Researcher: The target is a bacterial nucleoside 2-deoxyribosyltransferase, with the sequence MSRRIYVASSWRNPKQPAVVSALREAGHEVYDFRNPFNGVPGFAWSEIDPNWEAWSAAEYRRLLTTHPIAARGFVSDLRGMQWADTCVLVLPCGRSAHLEAGWFCGAGKRCLILTQDGEEPELMALLATDICISLDEVLQALAPRMPSGSDIAEIIGPYSPGSEERIRV

The starting minibinder is NDDEEALEAAYDVLFDAIDEREKAFKAVEANPGDDDLEDDLDAAVTAYIAALEPPTGGNSVLVRAMRRLRDDGREERRARRRARQ

Backbone model:
């Protein structure tokens, strides 16, 4: 079964192109931010303002929300996100890719996190559909699978709730 | 399907509106004080705001900021044009 996959990662992550290729070879359609549907990949903040590193919060908010370069970049990725039924977040990545993955989780769409050795722990990864430690696990998670009776029985196994009073964390 | 076709059409309108707004802005930047070009930019911004609403839901920080920018610009131009009379 073919899926529409939004691959979220970083421009600096050299593994991202190989993930895109592998997903396409598996028969999936892929939105790749390096080749967006509108045909214009990314931008640098310096294209909006060469002094971007000195922005106040007010300058950041004003330029982010009103500048056409930022608008085009955002709308291009939003189109890919709305088109997709699945997100694959390829670590390492920056904050923007994590926000995109979070959007998929909140939208009720599938979200697979592809992690690797050395990544800093992240509690909110529990929002994802799956946490994969290899590309093969990503491909397997996207393949059709029929649960067996033993899989269901194992998942349902005995459960005994703890105490009557919960301790705050 | 019809919902997917409607969304694709909304994005086509939106990308065109982004392009037209950018062109209108550059024209004003190259010709400061030209009333007709300023009016064209206002129209392009208005069309862009309208095109943003279907994909973003209409209450985003982006839509609200663009409305404020347009309203502030209109007030500034009215004051400047009155001062020229």
């Amino acid at each position: 079964m073919s899926r529409r996959i939004y691959v979220a990662s970083s421009w600096r992550n050299p593994k991202q192109p190989a993930v895109v290729s592998a997903l396409r070879e598996a028969g999936h359609e892929v939105y790749d931010f390096r080749n967006p549907f509108n045909g214009v990949p990314g931008f640098a903040w310096s294209e909006i303002d060469p002094n971007w590193e000195a922005w106040s919060a007010a300058e950041y908010r004003r330029l982010l929300t009103t500048h056409p370069i930022a608008a085009r970049g955002f709308v291009s990725d939003l189109r890919g996100m709305q088109w997709a039924d699945t997100c694959v977040l390829v670590l390492p990545c920056g904050r923007s890719a994590h926000l995109e993955a979070g959007w998929f989780c909140g939208a009720g769409k599938r979200c697979l996190i592809l992690t690797q050795d050395g990544e800093e722990p992240e509690l909110m990864a529990l929002l994802a559909t799956d946490i994969c430690i290899s590309l093969d696990e990503v491909l397997q998670a996207l393949a059709p699978r029929m649960p067996s009776g033993s899989d269901i029985a194992e998942i349902i196994g005995p459960y005994s709730p703890g105490s009557e009073e919960r301790i705050r964390v | 399907n019809d919902d997917e076709e409607a969304l694709e059409a909304a994005y086509d309108v939106l990308f065109d509106a982004i392009d037209e707004r950018e062109k209108a802005f550059k024209a004003v930047e190259a010709n400061p004080g030209d009333d007709d070009l300023e009016d064209d930019l206002d129209a392009a911004v208005t069309a862009y705001i309208a095109a943003l609403e279907p994909p973003t839901g209409g209450n985003s920080v982006l839509v609200r900021a663009m409305r404020r920018l347009r309203d502030d610009g209109r007030e500034e131009r009215r004051a400047r044009r009155r001062a020229r009379q």

Modeller: Every structure here, and every gain, loss or tie, is computed rather than measured.

Researcher: What does E8K+R21F do to the binder?

Modeller: The predicted effect is positive, so this mutant becomes the template. On helix 1, K8 rests against target R79 where E8 made a salt bridge, and F21 only grazes target T66, losing arginine's backbone hydrogen bond. Binder L7 and Y11 gain contact with target W83 and L78, which may compensate.

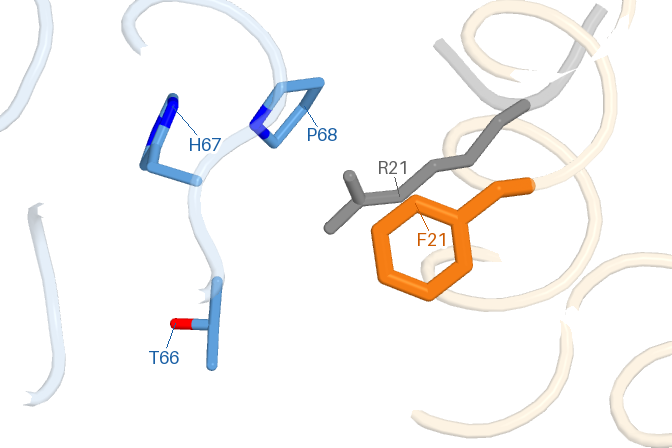
R21F near target T66, H67 and P68, with the old side chain gray, the new one orange and target residues blue. Each close-up shows one of several predicted models, with close polar atoms joined by dashes; the text follows the consensus of the predictions, so the two can differ.

Researcher: And P55Y+V61N?

Modeller: It ranks worse and is dropped. Y55, on helix 2, leans on target Q82, which proline only brushed. On helix 3, polar N61 loses most of valine's contact with target T65. Either change could be responsible.

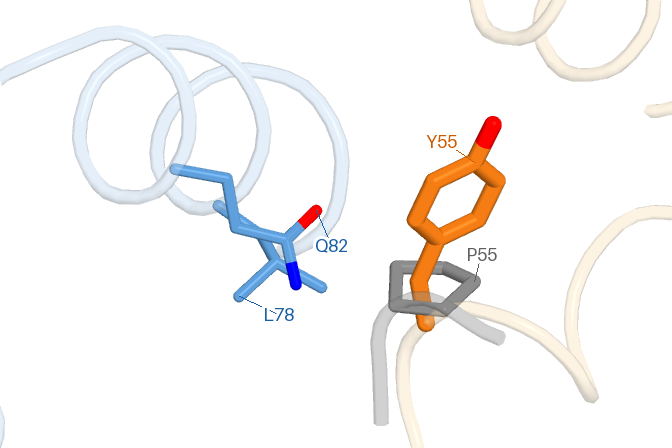
P55Y beside target L78 and Q82.

Researcher: What about E4V+Y48W?

Modeller: It is expected to be a much weaker binder, so the template stays. W48, on helix 2, reaches target V75, whereas tyrosine skimmed A71. V4 cannot make glutamate's salt bridge to target R4 or its hydrogen bond to W83. That loss or tryptophan's bulk may be the cost.

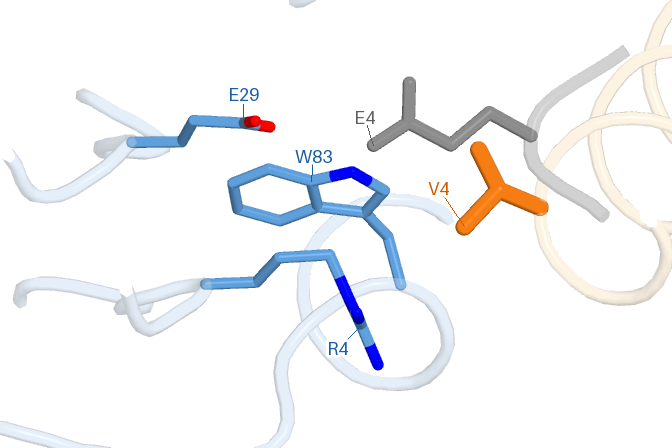
E4V with target R4, E29 and W83.

Researcher: How does I18Q+P55Y fare?

Modeller: By the model it is far less likely to bind, and we discard it. Binder I18 lay against target P68, A71, R72 and V75, but the mutant has no reliable placement. Polar glutamine plausibly suits that largely nonpolar patch poorly, though Y55 may contribute.

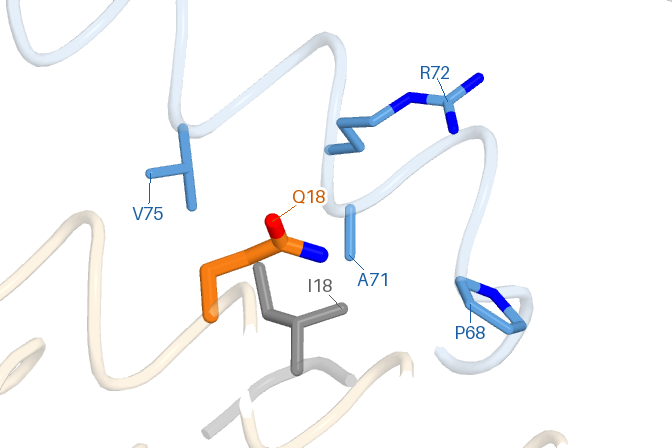
I18Q among target P68, A71, R72 and V75.

Researcher: And F15L+P55L?

Modeller: It ranks about level, leaving the template unchanged. On helix 1, L15 keeps phenylalanine's contacts with target N38 and V75, trading R72 and S76 for V40. L55 makes a backbone hydrogen bond to target Q82.

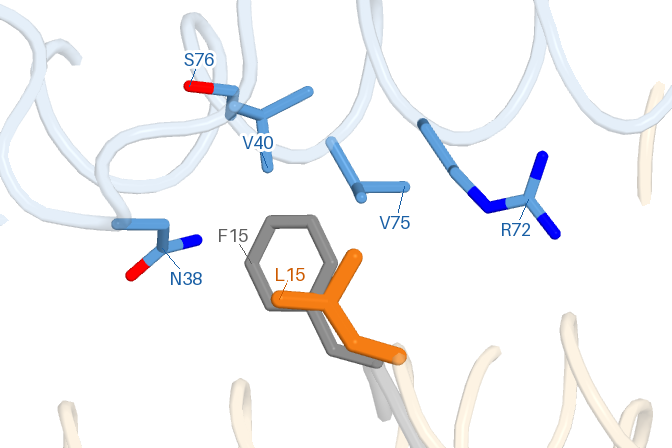
F15L with target N38, V40, R72, V75 and S76.

Researcher: What happens with F15V+P55S?

Modeller: The predicted effect is neutral, and the template stands. V15 has no lasting target contact, while S55, like proline, skims target L78 and Q82. Binder N1 and D3 gain polar contacts with target R4, perhaps offsetting the lost ring.

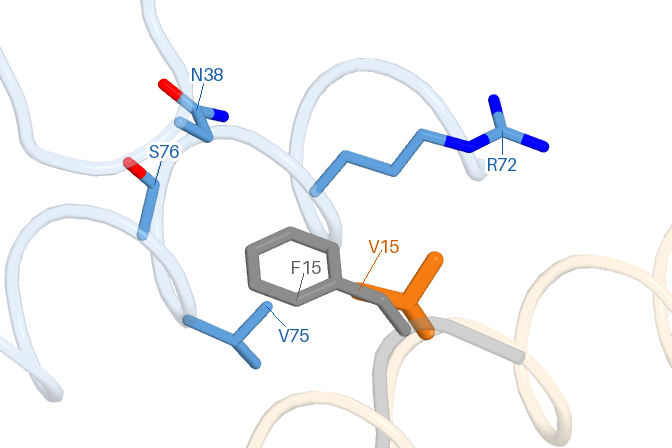
F15V near target N38, R72, V75 and S76.

Researcher: And T56S+A65M?

Modeller: It ranks far worse and is set aside. Binder T56, on helix 2, brushed target F74 and L78, and A65, on helix 3, sat against target T65. Methionine might crowd that spot, but the model cannot place this mutant with confidence, so the cause is uncertain.

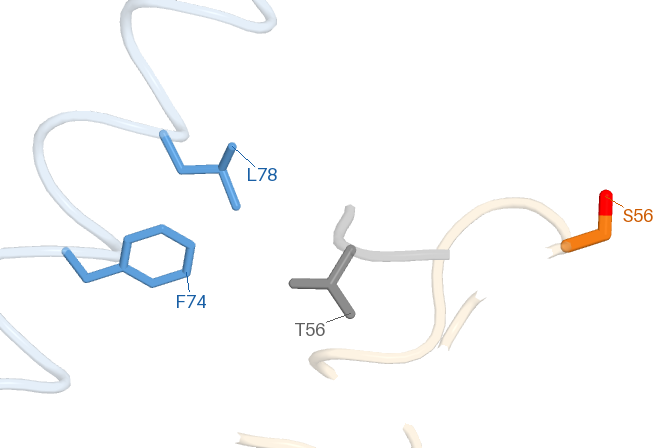
T56S laid onto the template's pose, beside target F74 and L78.

Researcher: What about F21Y+K26F?

Modeller: This is expected to be a stronger binder and becomes the template. Y21 combines a ring against target P68 with a hydrogen bond to the T66 backbone, which F21 lacked. F26 grazes target H67 and P68, where lysine had no regular contact, and binder F25 settles against both. Aromatic rings often pair well with proline, which may explain the pair's gain.

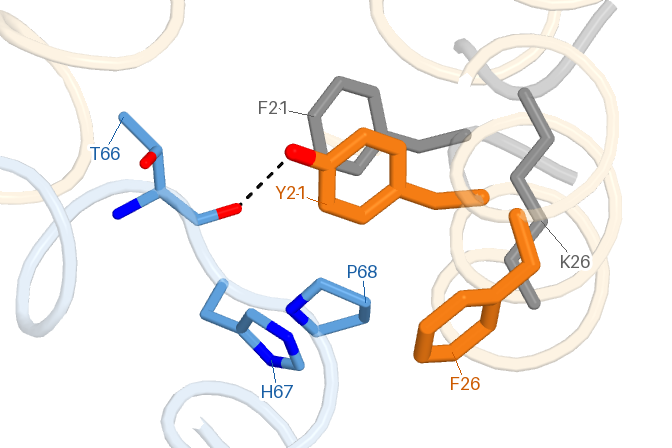
F21Y and K26F beside target T66, H67 and P68.

Researcher: How about P55V+V61L?

Modeller: The model finds it more likely to bind, so it is the new template. V55 keeps the backbone hydrogen bond to target Q82 that proline makes in the preceding template, and L61 meets target T65 as valine did. Binder Y11 gains contact with Q82 and a hydrogen bond to the target's R79 backbone, so the benefit may be indirect.

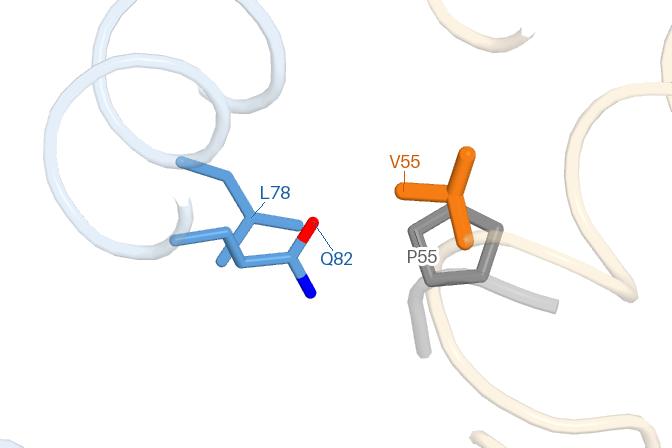
P55V beside target L78 and Q82.

Researcher: And L14R+F25L?

Modeller: The predicted effect is strongly negative, and we keep the template. On helix 1, R14 loses most of leucine's contact with target V75, while L25 holds target P68 but releases H67. A charge beside valine and a missing ring could both hurt.

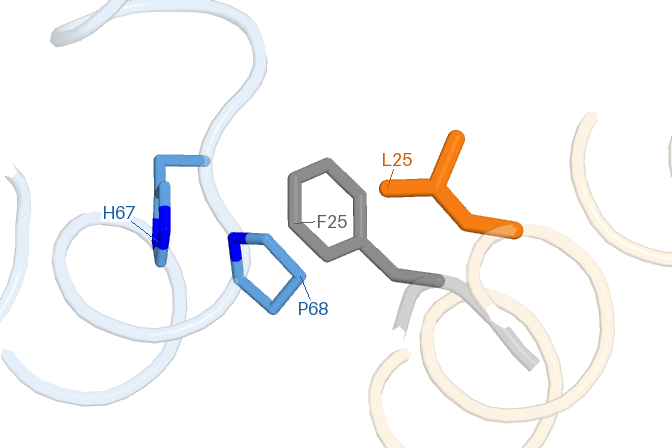
F25L with target H67 and P68.

Researcher: What does L14H+Y48M do?

Modeller: It ranks much worse and is not kept. H14 lies against target R79 instead of V75, and binder Y11 also leaves V75. M48 grazes target A71, as tyrosine did. Poorer coverage of V75 is a plausible cause, though not an isolated one.

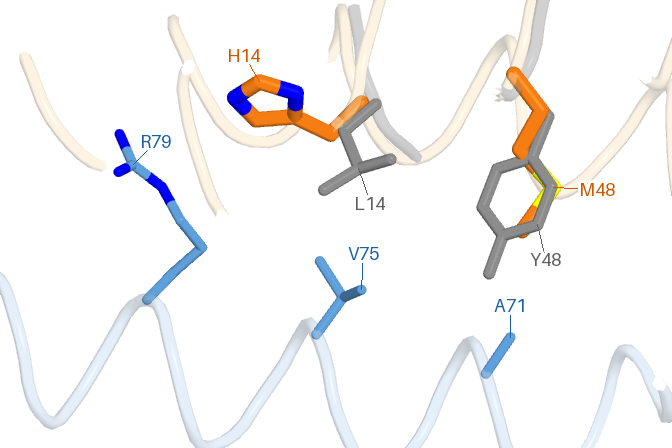
L14H and Y48M with target A71, V75 and R79.

Researcher: And D12E+Y21A?

Modeller: We expect a far weaker binder, so the template remains. Neither acid at binder position 12 holds a target contact. A21 gives up tyrosine's hydrogen bond to target T66 and its contact with P68, and binder F25 leaves H67 and P68. This suggests the rings support each other.

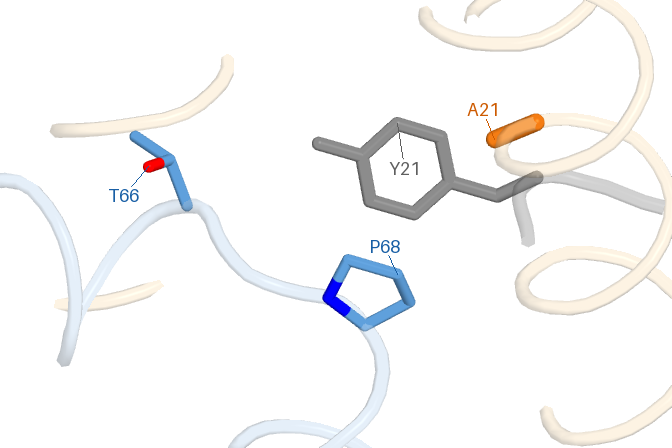
Y21A near target T66 and P68.

Researcher: How does K8Q+F15N compare?

Modeller: It is less likely to bind, by the model, and is dropped. Q8 only skims target R79, like lysine in this template. N15 retains just a light touch on target V75 from phenylalanine's broad contact. Since mutants with leucine or valine there held level, polarity may matter more than size, though K8Q could contribute.

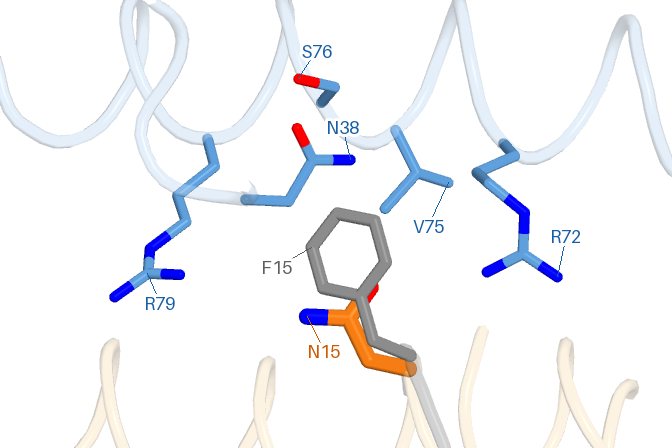
F15N with target N38, R72, V75, S76 and R79.

Researcher: What about F26Y+V55L?

Modeller: It ranks about the same, so the template carries on. Either ring at binder position 26 brushes target H67 and I69. L55 retains the hydrogen bond to target Q82, which uses the binder's backbone and needs no particular side chain.

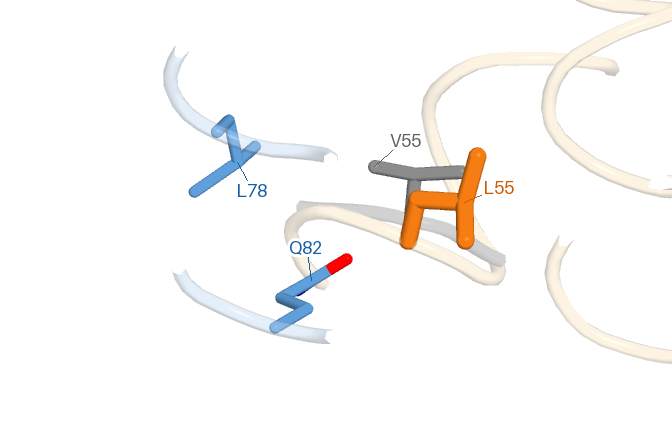
V55L beside target L78 and Q82.

Researcher: And L14Y+L62F?

Modeller: The predicted effect is negative, and the template stays. Y14 still meets target V75, and F62, on helix 3, adds target A71 to leucine's T65 and F74. However, binder E4 and L7 lose contact with target W83 and Q82, so the larger rings may shift the fit.

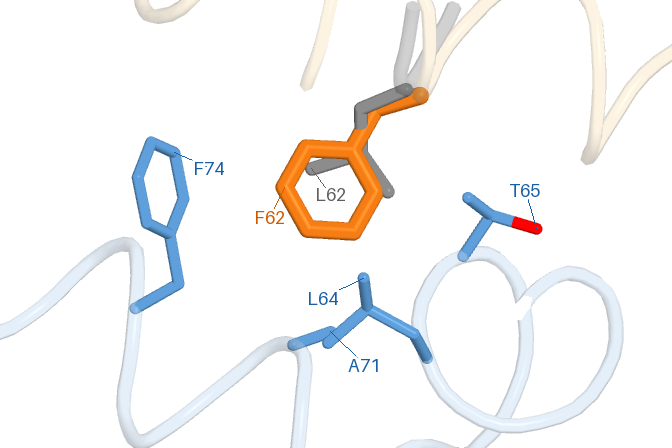
L62F with target L64, T65, A71 and F74.

Researcher: Which design is best overall?

Modeller: The one carrying E8K+R21Y+K26F+P55V+V61L, which ranks far better than the start and has a confidently predicted interface. Its sequence is NDDEEALKAAYDVLFDAIDEYEKAFFAVEANPGDDDLEDDLDAAVTAYIAALEPVTGGNSLLVRAMRRLRDDGREERRARRRARQ

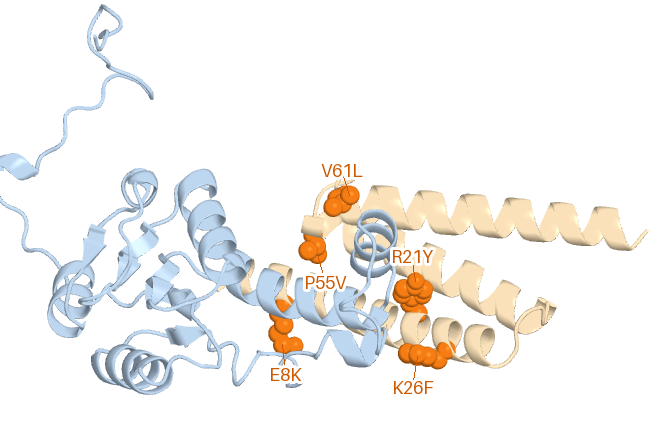
The final complex, with the target pale blue, the binder pale orange and side chains differing from the start as orange spheres.

Researcher: What does this target want from a binder?

Modeller: Changes came in pairs, so single preferences are inferences. The predictions favor a nonpolar face on helix 1, with binder L14, I18 and a hydrophobic residue at 15 covering target V75. They also favor binder Y21 and F25 around target P68, with tyrosine bonding to the T66 backbone.

Polar contacts surround that face. Binder Y11 bonds to target R79 and Q82, binder D19 and E22 pair with target R72, and binder position 55 offers its backbone to Q82. On helix 3, L61, L62, A65, M66 and L69 cover target T65, T66 and F74 with nonpolar side chains.

The predictions disfavor mutants with polar or charged residues at binder positions 14, 15, 18 or 61, or without the rings at 21 or 25. Added bulk at 14, 48, 62 or 65, tyrosine at 55 and replacing E4 with valine also warrant caution.